The target was a bacterial acylphosphatase, a small enzyme that hydrolyses acyl phosphates. The site covered one face of a helix and the neighbouring stretch of strand, and the binder was an antibody Fv.

Target sequence: MVIRRRVVISGLVQGVAFRWYTRSKARELGLLGWVRNLANGRVEATFEGEEQNVYKMIEWCRRGPSHSRVEDLKIYEESPTGEFSDFEIRHTGGTLW

Starting Fv: VH: EVQLVESGGGLVQPGGSLRLSCAASGFNIFYYYIHWVRQAPGKGLEWVASILPLMDETSYADSVKGRFTISADTSKNTAYLQMNSLRAEDTAVYYCAREPPFFITITAGYFVEYWGQGTLVTVSS VL: DIQMTQSPSSLSASVGDRVTITCRASQSVYGNRLAWYQQKPGKAPKLLIYSASKLQSGVPSRFSGSRSGTDFTLTISSLQPEDFATYYCQQDYRPGILTFGQGTKVELK

Every structure and effect described here was computed, and none rests on a binding measurement. Binder residues are marked HC (heavy chain) or LC (light chain) and numbered sequentially along each chain, not by an antibody scheme. Unmarked residues belong to the target.

The helix presented Q52, Y55, K56, I58, E59, R62 and R63, while the loop residue R69 led into the strand from V70 to I75. In the starting model, CDR-H1 and CDR-H2 lay against the helix, CDR-H3 reached both helix and strand, and the light chain touched R63 and R69. A script chose the substitutions, and each candidate was compared with the baseline, the best design up to that point.

HC F30N/Y33E caused a large predicted loss, and no reliable pose was found. HC F30 had packed on Q52, while HC Y33 had rested on E59 and hydrogen-bonded to both E59 and R63. A glutamate there may have been repelled by E59, although the pair removed two aromatic rings and neither substitution can be blamed alone.

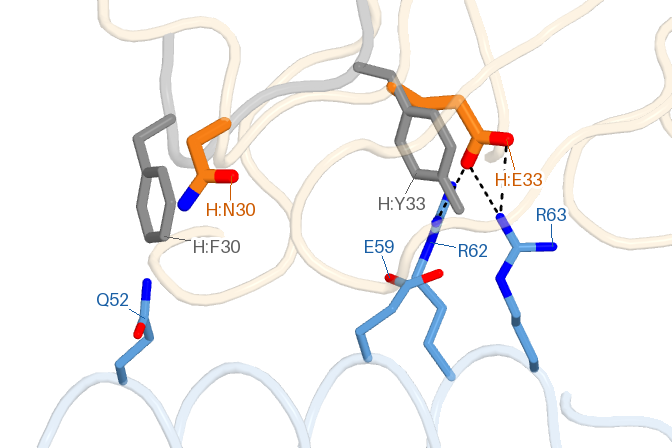
HC F30N/Y33E beside target Q52, E59, R62 and R63, with old side chains in gray, new ones in orange and target residues in blue. Each close-up shows one of several predicted models, with close polar atoms joined by dashes; the text goes by what most predictions agree on, which may be fewer bonds.

With HC I104T, predicted binding improved, and this became the baseline. Both isoleucine and threonine only grazed I75 from this CDR-H3 position. Elsewhere, the salt bridge from HC E99 to R62 and the backbone hydrogen bond from HC I106 to L73 disappeared, and HC E57 came close to the like-charged E59. These contacts do not explain the gain.

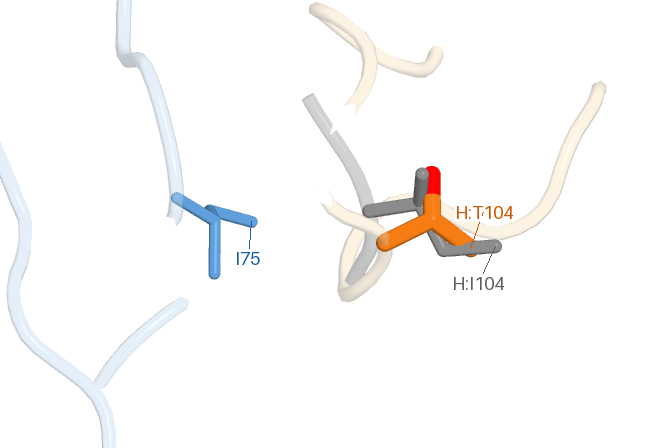
HC I104T beside target I75.

HC Y31L/L54T/G109A sharply reduced predicted binding and left the pose uncertain. HC Y31 had packed on Q52 and Y55, HC L54 on Y55 and K56, and HC G109 had lain at the edge of R62. Smaller side chains may have left Y55 poorly covered, or the added methyl may have disturbed CDR-H3.

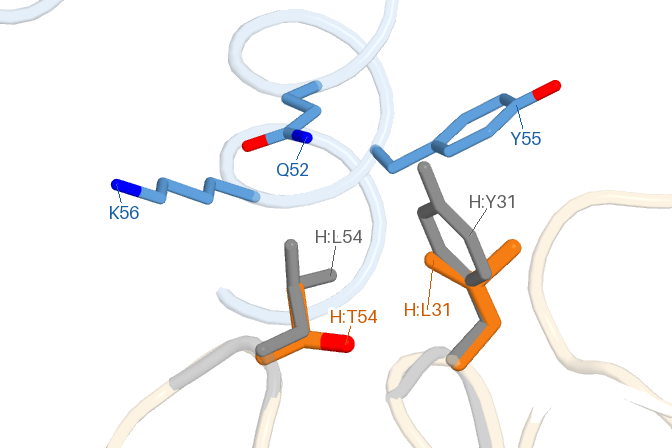
HC L54T and Y31L near target Q52, Y55 and K56, with the variant laid onto the earlier pose.

The modelled interface deteriorated with HC M55Q/F103N and LC P95E. HC Q55 kept methionine's contact with E59 but not with K56, and HC N103 gave up the packing on Y55, merely brushing I75. LC E95 packed on R63 as proline had, without a salt bridge. The pose shifted, and HC Y33 lost its hold on E59. New polar contacts to R62 and E59 apparently did not compensate.

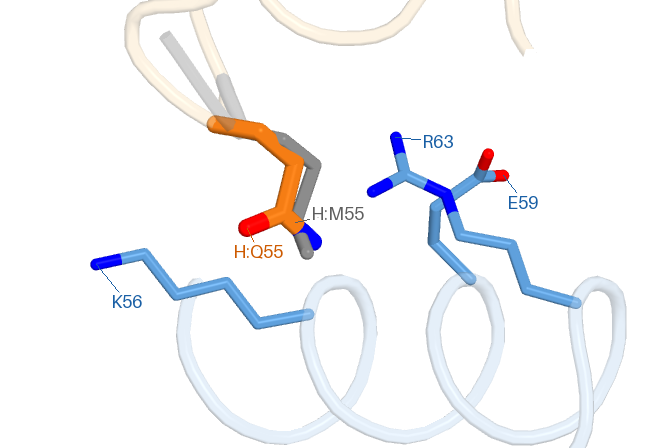
HC M55Q beside target K56, E59 and R63.

HC M55K/F102Y with LC Y30R gave a large predicted loss and no dependable model of the complex. HC M55 had lain against K56 and E59, and LC Y30 against R69, so both new positive charges probably faced basic residues. The added hydroxyl may also have fitted poorly where HC F102 had nestled among Y55, I58, E59 and R62.

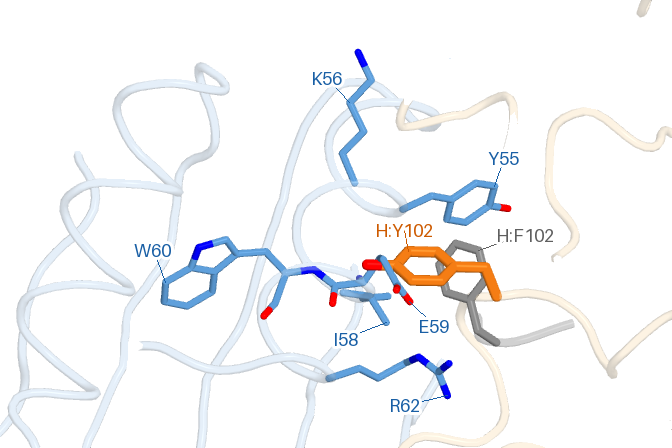
HC F102Y near target Y55, I58, E59 and R62, with the variant laid onto the earlier pose.

HC L54I left predicted binding essentially unchanged, and the baseline stayed. Isoleucine kept leucine's packing on Y55 and K56 and added Q52, while the backbone of LC G31 gained a hydrogen bond to E71. This CDR-H2 position seemed to accept either aliphatic shape.

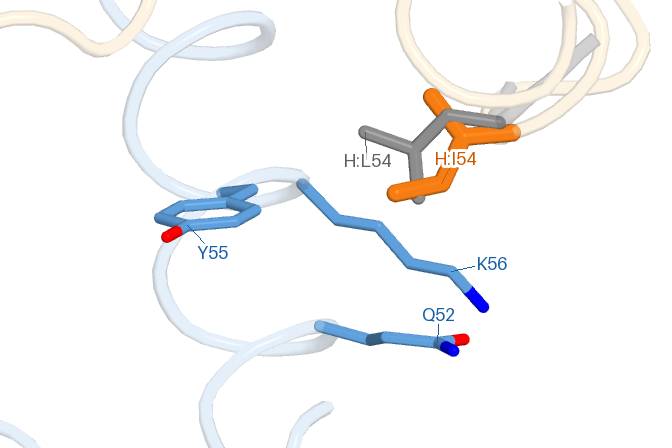
HC L54I beside target Q52, Y55 and K56.

Predicted binding was reduced by HC Y33R/T105W/A108Q. HC R33 formed a salt bridge with E59 but also sat near the positive R63, whereas the neutral tyrosine had hydrogen-bonded to both. HC W105 lost threonine's packing on E77 and only skimmed I75, while HC Q108 gained contact with D72. Repulsion from R63 may have offset the salt bridge.

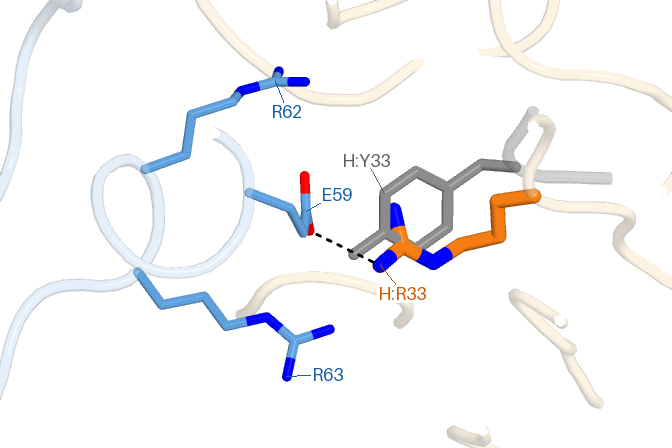
HC Y33R beside target E59, R62 and R63.

HC Y33R/Y110P with LC Y30S produced a predicted loss. The arginine again met both attraction from E59 and repulsion from R63. HC P110 made no lasting contact where tyrosine had packed on R62. LC S30 traded packing on R69 for hydrogen bonds to R69 and E71, which suggests that the cost lay in the heavy chain.

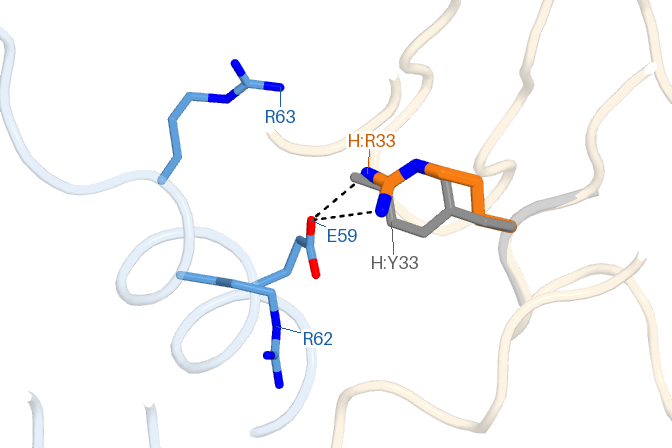
HC Y33R in this candidate, with target E59, R62 and R63.

Combining HC Y31M with LC R33L reduced predicted binding. Methionine still packed on Y55 but no longer on Q52. LC R33 had hydrogen-bonded to the backbone of V70, which a leucine side chain cannot do, and LC L33 rested on R69 instead. HC M55 also left E59. These losses seem to have outweighed new bonds from HC E99 and HC G109 to R62.

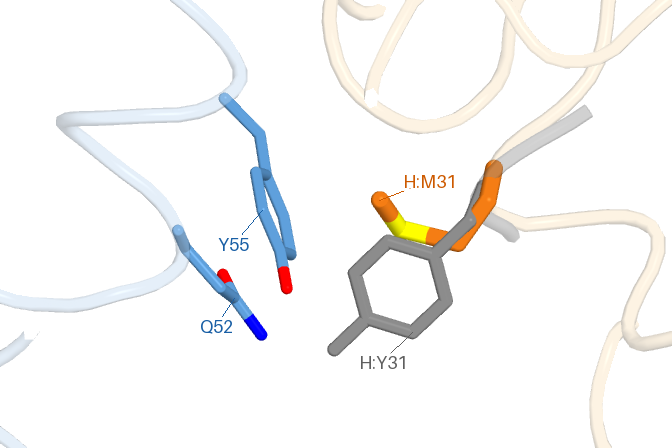
HC Y31M beside target Q52 and Y55.

LC G31H/R94Y/P95Y brought a predicted gain and was carried forward. LC Y95 packed on R63 as proline had, while LC H31 and LC Y94 made no persistent target contact. The heavy chain settled differently: HC L54 regained Q52, HC A108 packed on E71, the HC G109 backbone bonded to R62, and HC E57 moved away from E59. The benefit may therefore have been indirect.

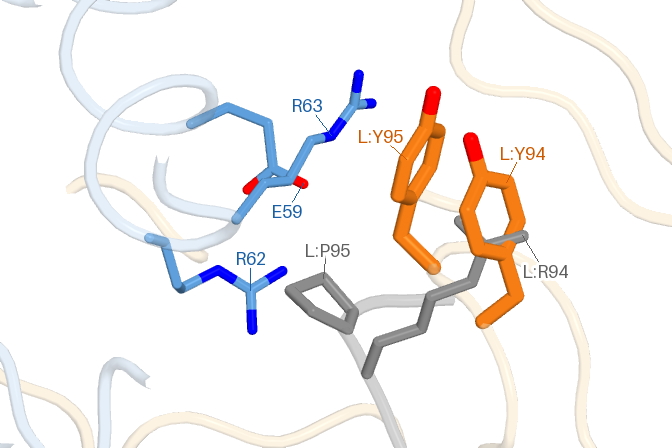
LC P95Y and R94Y near target E59, R62 and R63.

The modelled interface improved with HC I106T and LC Y30S/H31G, which became the baseline. HC I106 had only brushed D72 and L73, whereas HC T106 formed a main-chain hydrogen bond with L73. The starting isoleucine had also made that bond, so threonine probably helped position the loop, if it contributed. LC S30 kept the packing on R69, the restored LC G31 grazed it, and HC Y31 lost Q52.

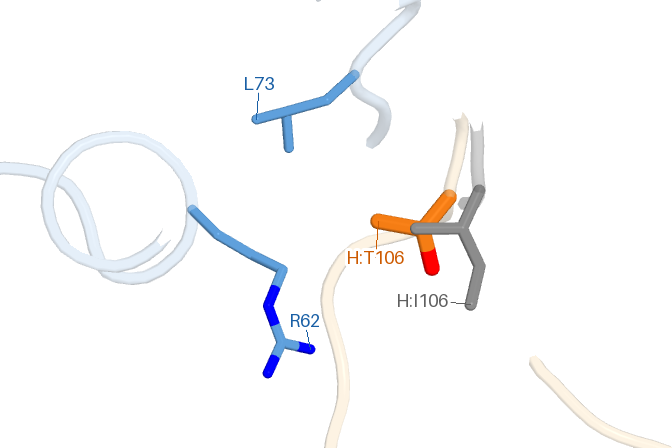
HC I106T beside target R62 and L73.

HC T106L/T107V/Y110F led to a large predicted loss. HC L106 lost the backbone bond to L73, and HC V107, like the threonine before it, made only glancing contacts. HC F110 stayed on R62 but lacked the hydroxyl that had bonded to E59. HC T105 let go of K74 and the I75 backbone, and HC A108 lost its main-chain bond with E71. The more hydrophobic loop appeared to have come unpaired from the strand.

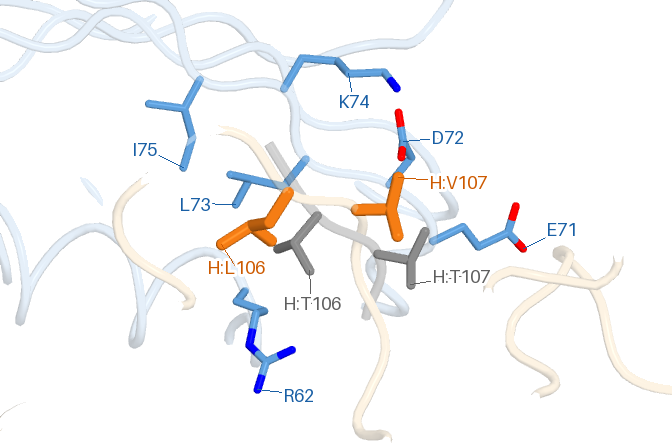
HC T107V and T106L near target R62 and E71 to I75.

The single reversion LC Y95P greatly reduced predicted binding. Proline still packed on R63 and even added R62, but HC T105 lost K74, HC A108 lost its backbone bond with E71, and LC S30 left R69. Proline restricts the backbone, so it may have altered CDR-L3 and the seating of the neighbouring loops. This result suggests that replacing it had contributed to the earlier light-chain gain.

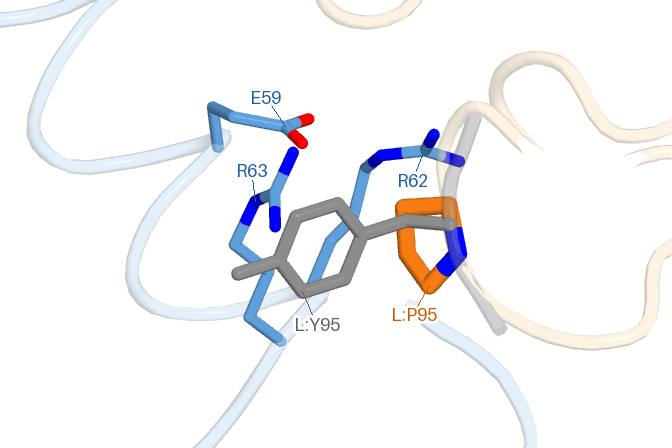
LC Y95P near target E59, R62 and R63, with the old binder laid onto the new pose.

HC F102P with LC G31S/K54L made the modelled interface deteriorate. The phenylalanine had spanned Y55, E59 and R62, whereas proline offered only a backbone hydrogen bond to R62, and HC Y33 stopped packing on E59. LC S31 gained a hydrogen bond to E71, and LC L54 lost lysine's faint contact with D72. The missing ring was a plausible cause, though it was not tested alone.

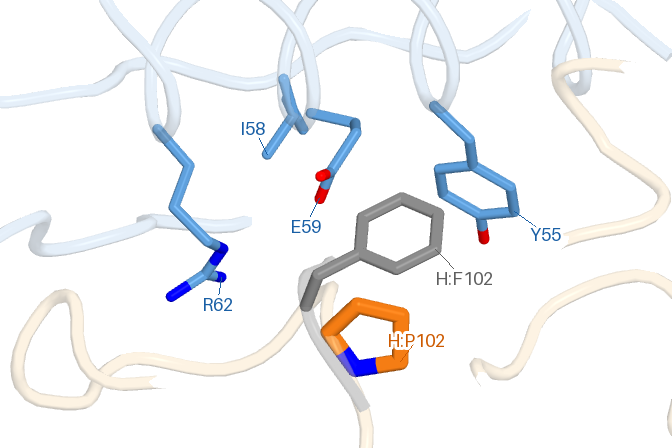
HC F102P beside target Y55, I58, E59 and R62.

For HC M55Q/F102K/Y110D, the predicted loss was large and the binder could not be placed with confidence. HC M55 had packed on K56, HC F102 on Y55, E59 and R62, and HC Y110 on R62 while bonding to E59. Besides removing this packing, the substitutions probably put lysine near R62 and aspartate near E59, both like-charge pairings.

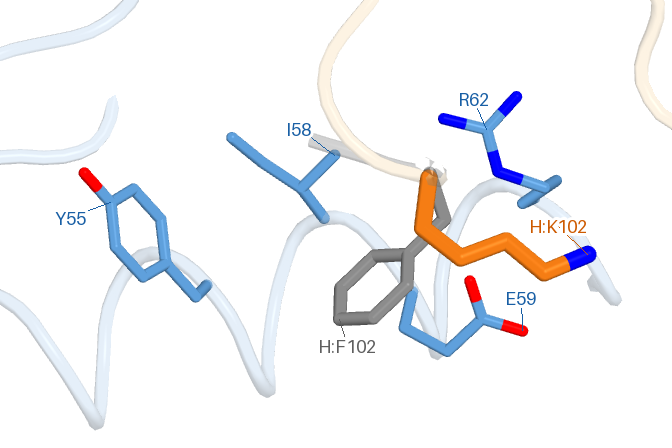
HC F102K beside target Y55, I58, E59 and R62.

Predicted binding fell steeply with HC F30Y/M55D/G109Y. HC Y30 replaced packing on Q52 with a hydrogen bond, but HC D55 lost K56 and lay at the edge of the acidic E59. HC Y109 lacked glycine's backbone bond to R62, and HC T105 again released K74 and I75. Charge repulsion and a bulky residue in the CDR-H3 loop may both have contributed.

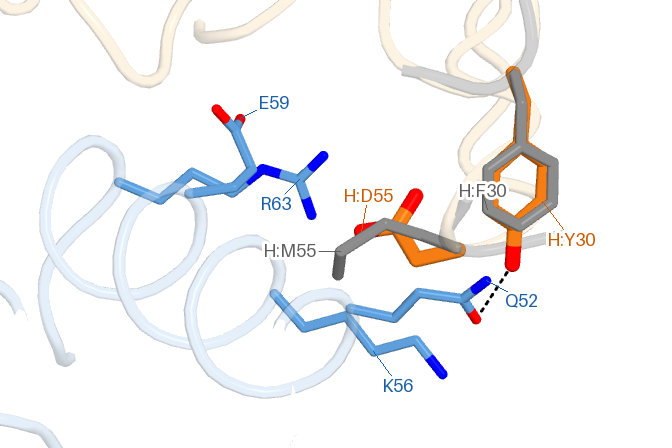
HC M55D and F30Y near target Q52, K56, E59 and R63.

HC F102Y/F103Y/Y110H strongly reduced predicted binding, although every replacement was aromatic. HC Y103 still packed on Y55, but HC Y102 lost that contact, keeping only E59 and R62. HC H110 scarcely reached R62 and made no bond to E59, and HC Y33 lost its bond to R63. Both candidates with HC F102Y fared poorly, suggesting little tolerance for the hydroxyl, though neither isolated it.

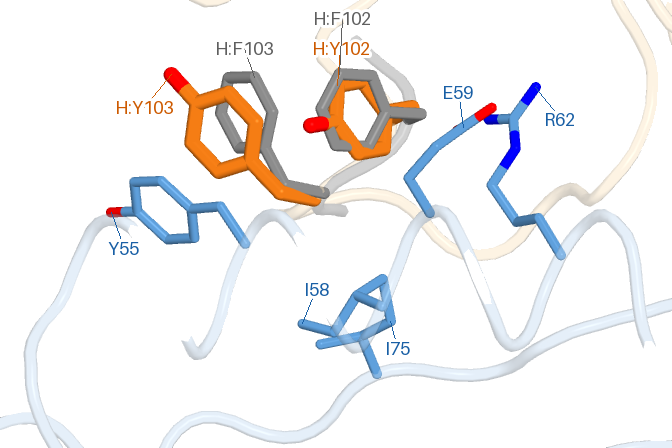
HC F102Y and F103Y near target Y55, I58, E59, R62 and I75.

HC Y110S with LC Y95N gave a predicted gain and became the baseline. Serine gave up tyrosine's hydrogen bond to E59 and most of its contact with R62, while LC N95 exchanged packing on R63 for its own hydrogen bond to E59. HC M55 left K56, and LC S30 left R69. The light chain thus took over a bond to E59, perhaps using room freed by the smaller serine.

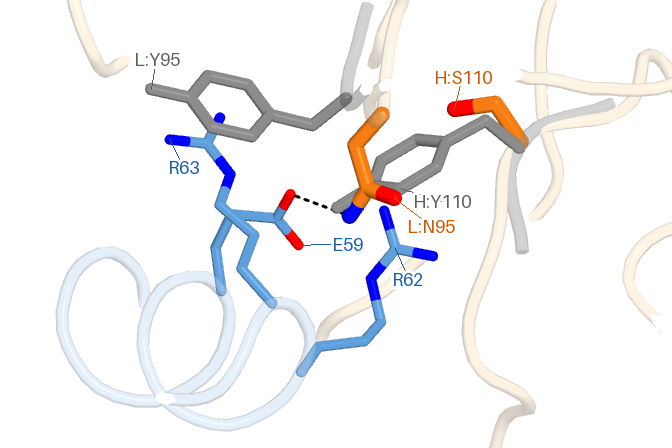
LC Y95N and HC Y110S near target E59, R62 and R63.

That candidate was the best overall, with a confidently modelled interface and predicted binding greatly improved over the start. It carried HC I104T/I106T/Y110S and LC Y30S/R94Y/P95N.

Final Fv: VH: EVQLVESGGGLVQPGGSLRLSCAASGFNIFYYYIHWVRQAPGKGLEWVASILPLMDETSYADSVKGRFTISADTSKNTAYLQMNSLRAEDTAVYYCAREPPFFTTTTAGSFVEYWGQGTLVTVSS VL: DIQMTQSPSSLSASVGDRVTITCRASQSVSGNRLAWYQQKPGKAPKLLIYSASKLQSGVPSRFSGSRSGTDFTLTISSLQPEDFATYYCQQDYYNGILTFGQGTKVELK

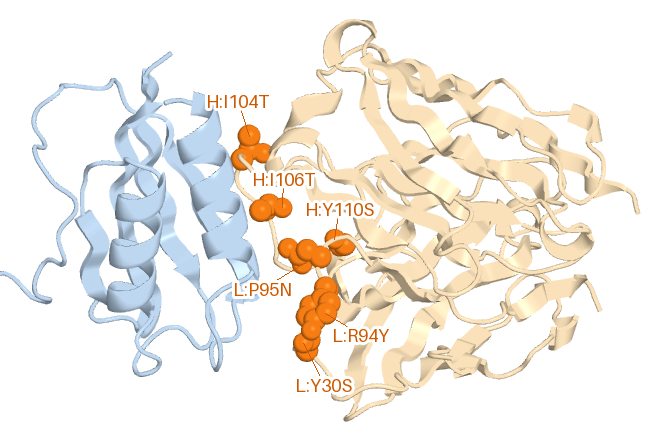
The final complex, with the target in pale blue, the binder in pale orange and side chains that differ from the start as orange spheres.

On the helix, the predictions favored aromatic and aliphatic cover for Q52, Y55 and K56, supplied by HC F30, Y31, L54, F102 and F103, with isoleucine equally acceptable at HC 54. Around E59 and R63 they favored the neutral hydrogen-bonding groups of HC Y33 and LC N95, alongside packing from HC M55 and a salt bridge from HC E57 to R63. Along the strand they favored small CDR-H3 residues: HC T105, T106 and A108 bonded to the backbone of I75, L73 and E71, while the HC T107 and G109 backbones held R62. LC K54 added a salt bridge to D72.

The predictions disfavored proline at LC 95. Less certainly, because those substitutions came in groups, they also disfavored charges at HC 33 or HC 55, replacement of HC F102, and bulkier or more hydrophobic residues from HC 105 to HC 109.